Q: The target is an acylphosphatase from Alphaproteobacteria: MADQQVRLLITGRVQGVWYRGWTVETATKLGLKGWVRNLMSGQVEAVAQGDESSIDALIKACHDGPQLASVESIDVTEDNSPLDDVDDFRQIK

The starting nanobody, numbered sequentially, is: QLQLVESGGGLVQAGGSMRLSCAASRNISDYAMGWHRQAPGKQRELVAKIGDIWTLYADSVKGRFTISRDNTKNTVYLQMNSLKVEDTAVYYCAAFDFDLKKRYWGQGTQVTVSS

A model of the two together, with the target as the first chain:
Amino acid sequence: MADQQVRLLITGRVQGVWYRGWTVETATKLGLKGWVRNLMSGQVEAVAQGDESSIDALIKACHDGPQLASVESIDVTEDNSPLDDVDDFRQIK
Amino acid sequence: QLQLVESGGGLVQAGGSMRLSCAASRNISDYAMGWHRQAPGKQRELVAKIGDIWTLYADSVKGRFTISRDNTKNTVYLQMNSLKVEDTAVYYCAAFDFDLKKRYWGQGTQVTVSS
């Protein structure tokens, strides 16, 4: 069951700074489903599904990120891709 | 207690434009602000949200609606262009408090788009 599903495109110094691992831990604590990955552009991309309040909390947390990250912008869009076979939050390629 | 009051709704012809305003009773810079809508017989749905460095639009309104805010006036706006009959709904302003994990709602303003 999904209340909201979003795609985040995170720009900044966000690769090589533990951002994906941090995102998995953060989203898992919020009870969100989905995934996070590095893009060849240097951005981090995530898809998150869950209640609206948990999604809002994730986006706010992603603005801070882990200690060594420096987030310049986050592009947030509605996402409709299927997550039927996903029951946790994980890193993907 | 945060109070939200919407204004600017009414009747508009399809293809027209309308601007909604939401006045907040206190500073809104620390809230995620948004607009939701509810058409007759339907569930309330997200229209747009705005945070510090991001915005989110429902696919059905992307490119036609613009959310903005003026923190000096504690006000959030929804500019609605190229309106369609299916945009007819009661529009609600919302504010999310990250510390209390509570969402505050306005009373709503009716938008009616006629063909």

All structures and binding outcomes here are predicted, not measured.

How does the first candidate, I53L+Y57F+F96L, fare?

A: It ranks far lower than the start. Binder I53 rests against target H63, S73 and I74, whereas leucine reaches only H63, which binder W54 now also touches. Positions 57 and 96 keep their partners. The lost strand contacts may matter, but the mutations cannot be judged separately.

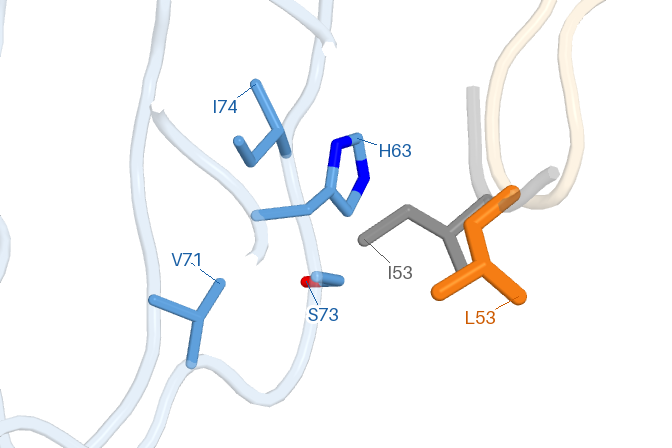
I53L near target H63, V71, S73 and I74, with the old side chain gray, the new one orange and the target blue. In every panel, a dashed line is a polar contact in that particular model; the text follows the consensus of the predictions, so the two can differ.

Q: What about K49R+L56I+F98Y?

A: That is a large predicted loss. In the start, binder K49 forms salt bridges with target E52 and D56 and a hydrogen bond to Q4, while binder L56 lies on a strand and F98 on a helix. These mutations are chemically conservative, yet the candidate has no reliable placement on the target.

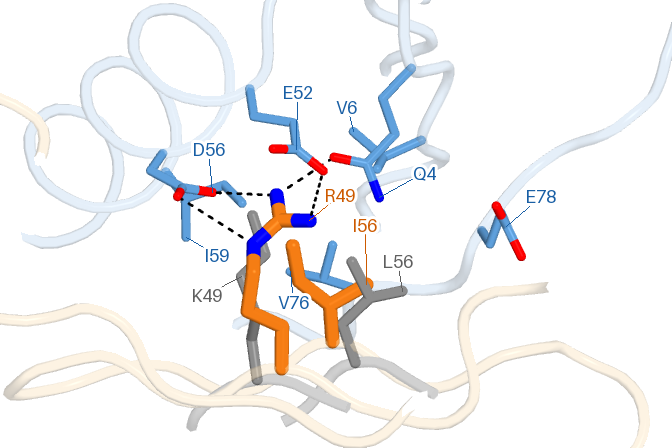
K49R and L56I, with target Q4, E52, D56 and V76.

Q: And L56T+F96L+F98E?

A: It is predicted to bind far worse, and its position is uncertain. Binder F98 normally covers target D56, A57 and K60. Glutamate would trade that ring for a negative charge near an aspartate, while threonine would offer target V76 less hydrophobic surface. Either could contribute.

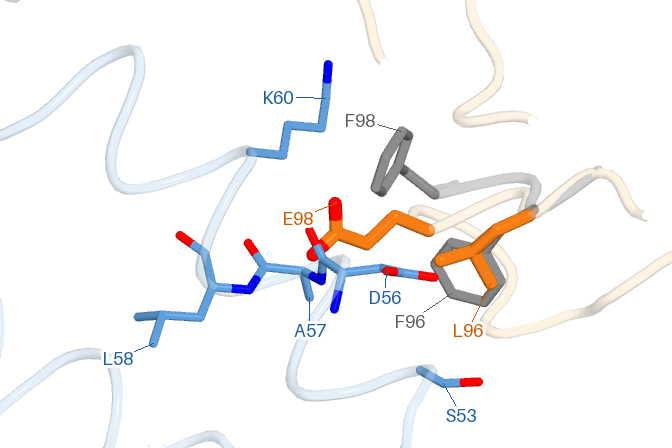
F98E and F96L overlaid on the starting pose, near target S53, D56, A57 and K60.

Q: How does T55S+L56I+F98M compare?

A: It ranks far lower, so the start remains the current lead. Binder T55 only grazes target V76, whereas L56 and F98 make fuller contacts. Both stay hydrophobic, which suggests that shape matters too, though there is no dependable structure to confirm it.

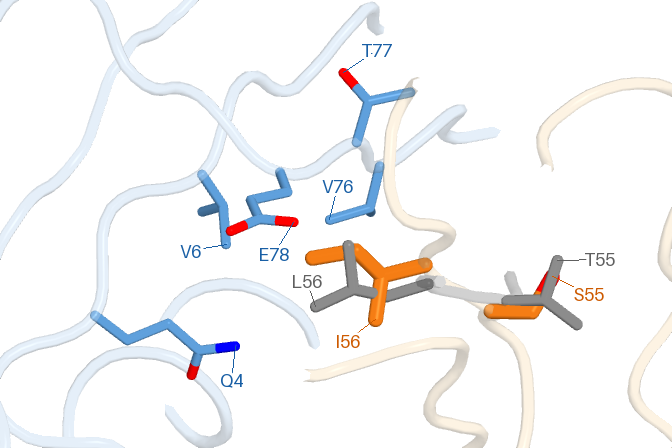
L56I and T55S beside target V76, T77 and E78.

Q: What happens with M33V+D52V+W54Y?

A: This gives a predicted gain and becomes the current lead. Tyrosine at binder 54 retains tryptophan's contacts with target I59 and V76, and neither new valine has a steady partner. Binder R103 gains a hydrogen bond to target S53, while binder K49 loses its bond to Q4 and I53 leaves S73. Removing an aspartate near an acidic surface may help, but the contacts do not clearly explain the gain.

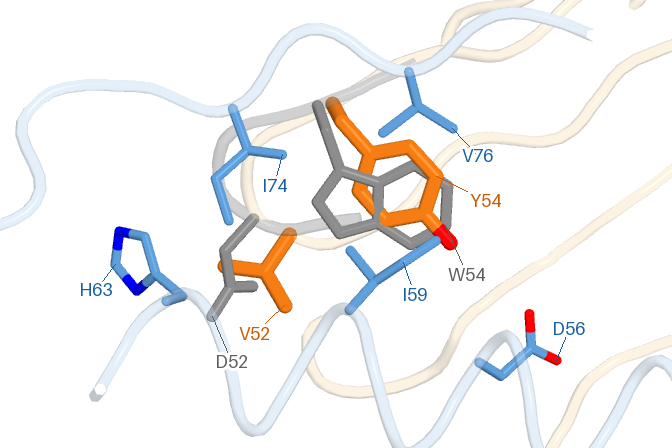
W54Y and D52V, with target D56, I59, H63 and V76.

Q: From that lead, what does Y54I+L56V+Y57I do?

A: It is predicted to destabilize the complex severely, leaving no trustworthy arrangement. In the lead, binder Y54 and L56 together cover target I59, V76 and T77, while Y57 just brushes target E78. Smaller, beta-branched side chains may fail to span that patch.

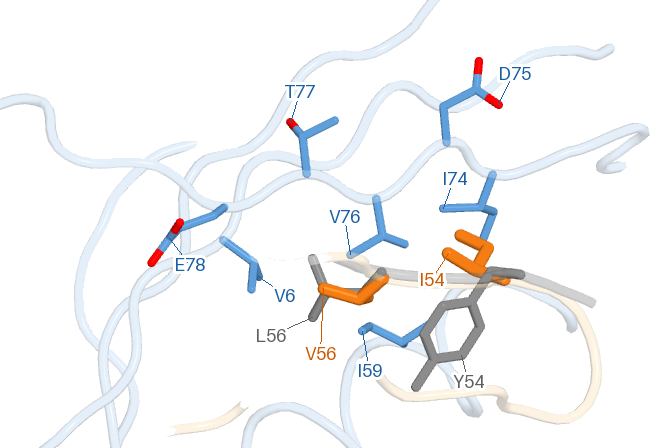
Y54I and L56V overlaid on the lead's pose, near target I59, V76 and T77.

Q: And S29A alone?

A: It is predicted to be tolerated, with no real change in rank, and is not carried forward. Neither serine nor alanine at this CDR1 position makes steady contact with the target.

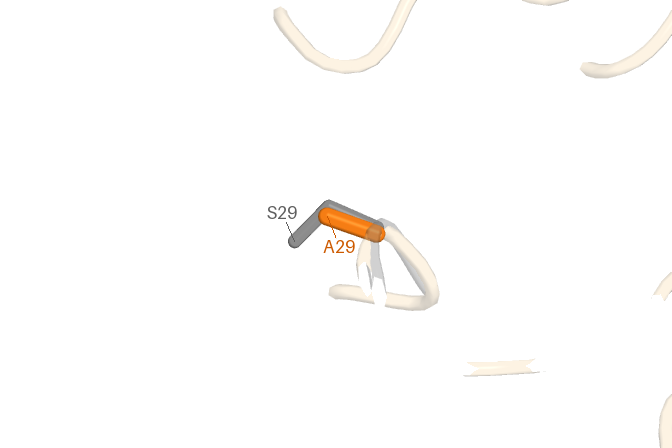
S29A, with no target residue close enough to draw.

Q: Where does I53Y+Y54L+L56F rank?

A: Far lower. The lead's I53 touches target H63 and I74, next to the patch under binder Y54 and L56. Swapping aromatic and aliphatic side chains along CDR2 plausibly spoils the fit, although the new contacts cannot be assigned.

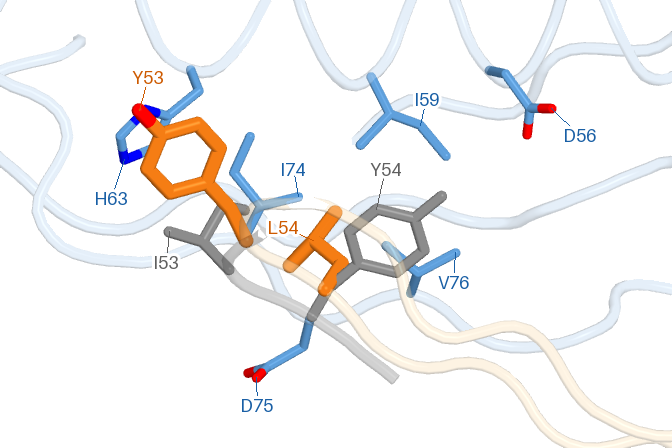
Y54L and I53Y overlaid on the lead's pose, near target I59, H63, I74 and V76.

Q: What is predicted for A32Y+A58Y+F98D?

A: A large loss, with no settled binding geometry. Binder A32 and A58 lie at the fringes of target D56 and E78, respectively, where tyrosines might crowd the interface. Aspartate at 98 would also remove the ring from the target helix and bring like charges together.

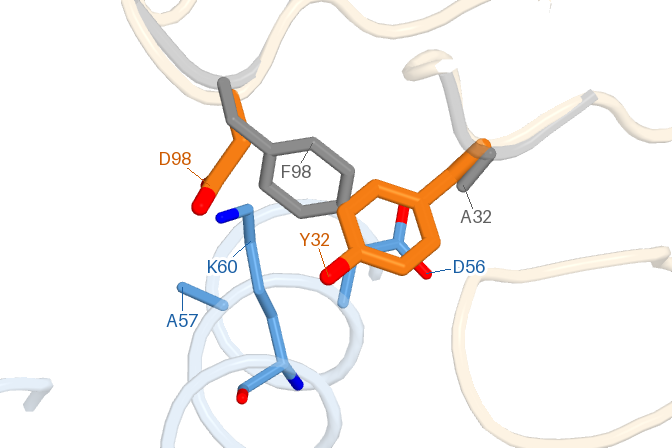
F98D and A32Y overlaid on the lead's pose, with target D56, A57 and K60.

Q: How about F96L+F98Y+D99E?

A: This CDR3 combination is predicted to be very damaging. In the lead, F96 and F98 lie along the target helix from S53 to K60, while D99 has no steady partner. Altering both rings may disturb that packing, but the model is too uncertain to identify a cause.

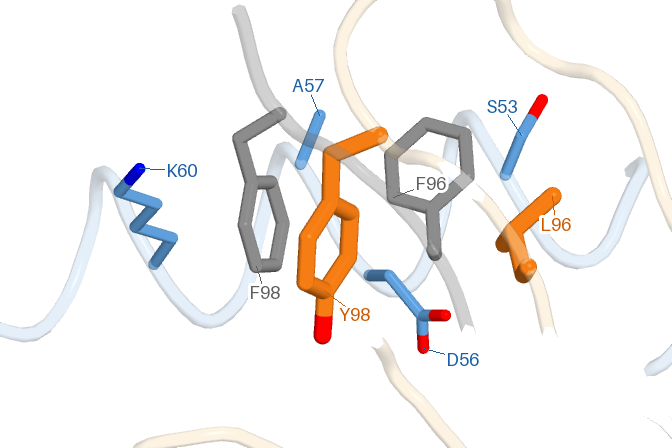
F98Y and F96L beside target S53, D56, A57 and K60.

Q: And L56D+F98M+R103N?

A: It is predicted to bind much worse and cannot be placed reliably. Binder R103 forms salt bridges with target E52 and D56, which neutral asparagine cannot replace. Aspartate at binder 56 would put a charge against hydrophobic target V76, and the F98 ring is gone too, so several causes are plausible.

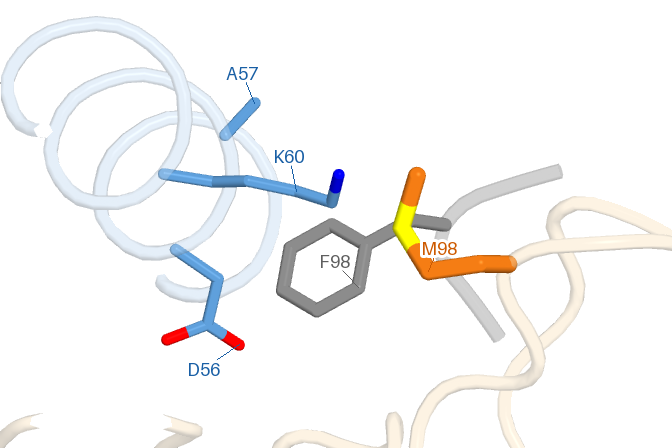
F98M overlaid on the lead's pose, with target D56, A57 and K60.

Q: What does G51V do?

A: It is predicted to be advantageous and joins the current lead. Glycine has no steady target contact, whereas valine nestles against target D56 and I59, probably filling unused space beside the helix.

Its neighbors adjust as well. Binder V52 now meets target K60 and H63, while binder I53 leaves H63. Binder K49 recovers its hydrogen bond to target Q4 and keeps its salt bridges, despite losing close packing with E52 and D56.

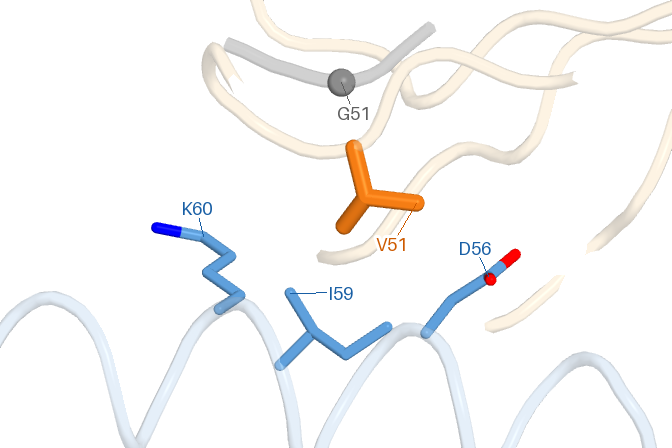
G51V with target D56, I59 and K60.

Q: On that background, how does Y54H+F96Y+D99E fare?

A: It ranks far lower. In the current lead, Y54 hydrogen-bonds to target H63 and lies against H63, S73 and I74. Histidine keeps that bond, adds one to the I74 backbone, and exchanges S73 for I59 and V76. Binder 96 still touches target S53, 99 still has no partner, and L56 loses target E78. These contacts do not explain so large a drop.

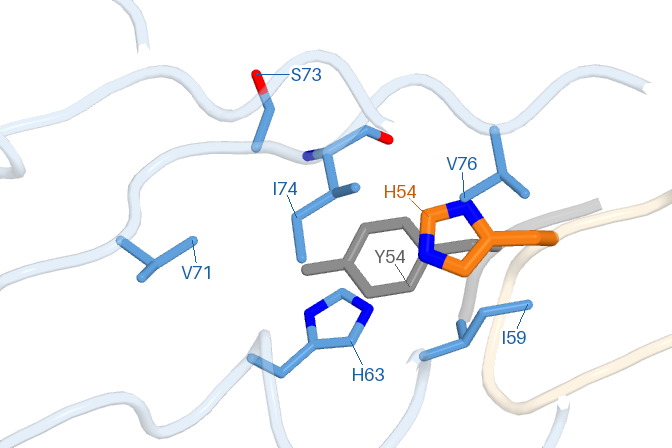
Y54H among target I59, H63, S73, I74 and V76.

Q: What about V51I?

A: The rank is essentially unchanged, so valine stays. Isoleucine touches the same target residues, D56 and I59, and binder K49 regains packing against D56. The site seems to accept an extra carbon without rewarding it.

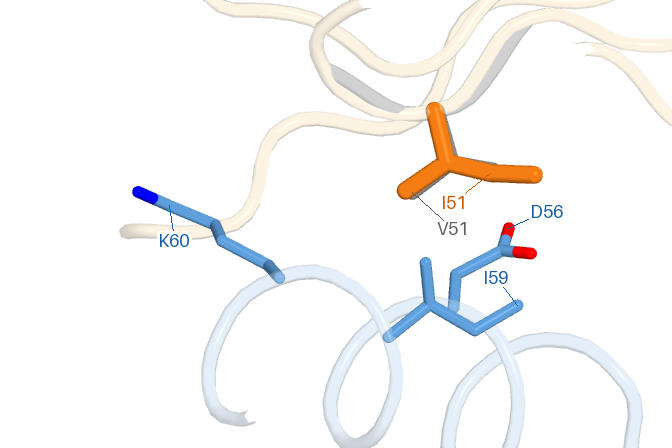
V51I with target D56, I59 and K60.

Q: And A32K?

A: This single mutation brings a large predicted loss and leaves no credible docking arrangement. Binder A32 skims target D56, so lysine might look like a salt-bridge partner. More likely, the long side chain lacks room or adds charge where binder K49 and R103 already supply it.

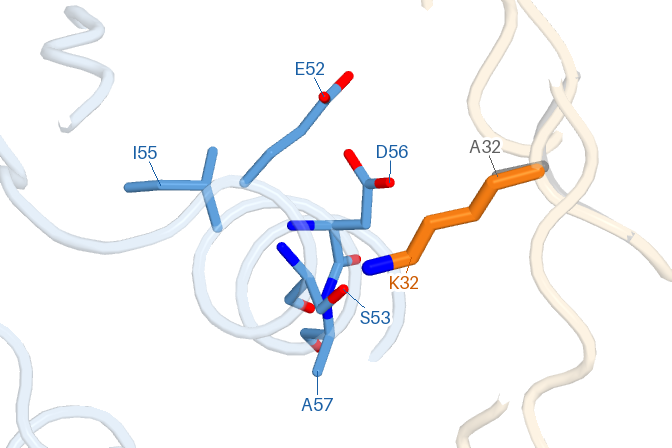
A32K overlaid on the lead's pose, near target E52, S53 and D56.

Q: What comes of V52Y+Y57E+R103H?

A: It is predicted to destabilize the complex strongly. Histidine at binder 103 touches target S53 but loses arginine's hydrogen bond there and its salt bridges to E52 and D56. Tyrosine at binder 52 keeps target H63 but loses K60, and E57 has no steady partner. The missing charge pairing is a reasonable suspect, though it is not isolated.

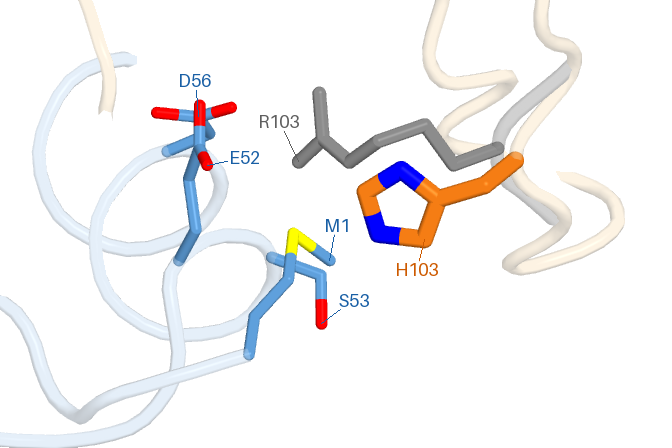
R103H near target E52, S53 and D56.

Q: How does F96L do by itself?

A: It is predicted to be tolerated, ranking about level, and the lead keeps phenylalanine. Leucine retains target S53 and adds D56, while binder R103 loses its salt bridge to target E52. This hints that the accompanying mutations drove the earlier losses involving F96L, although those had different backgrounds.

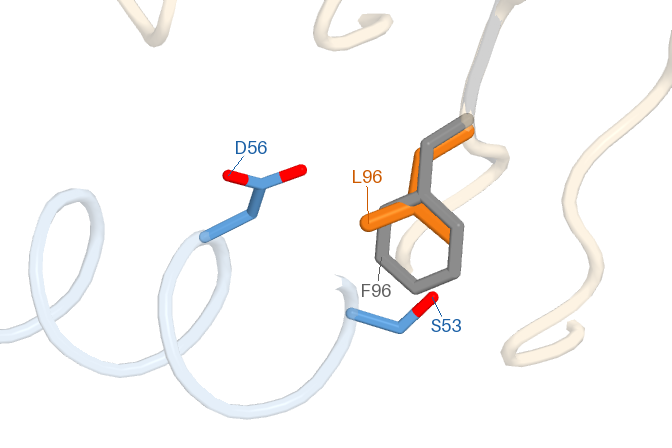
F96L beside target S53 and D56.

Q: Which design ranks highest overall?

A: The one carrying M33V+G51V+D52V+W54Y, which is predicted to bind far better than the start: QLQLVESGGGLVQAGGSMRLSCAASRNISDYAVGWHRQAPGKQRELVAKIVVIYTLYADSVKGRFTISRDNTKNTVYLQMNSLKVEDTAVYYCAAFDFDLKKRYWGQGTQVTVSS

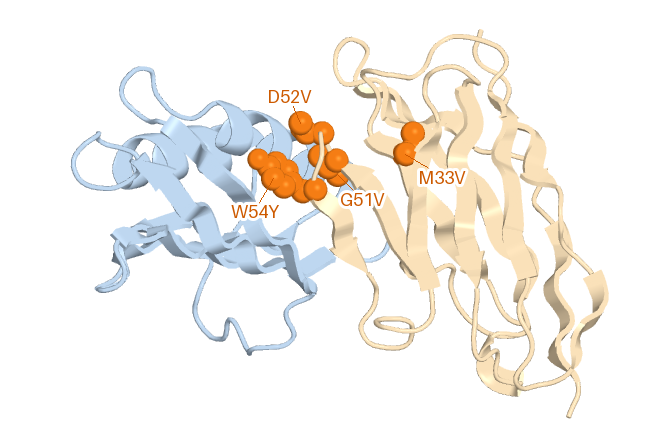
The final complex, with the target pale blue, the binder pale orange and the side chains that differ from the start as orange spheres.

Q: What does this target want from a binder?

A: The predictions favor positive side chains at binder 49 and 103 facing target E52 and D56, with framework H36 hydrogen-bonding to E52. Along the same helix, they favor valine or isoleucine at binder 51, with V52 and F98 covering the stretch around target K60. Position 96 accepts phenylalanine or leucine.

Toward the strands, the favored design places Y54 against target H63, S73 and I74, and L56 across target V76 to E78. Binder D59 adds a backbone hydrogen bond with E78.

The clearest thing to avoid is lysine at binder 32. Every candidate that replaces binder K49, L56, F98 or R103 also ranks far lower, so the predictions favor keeping them, although each is changed only alongside other mutations.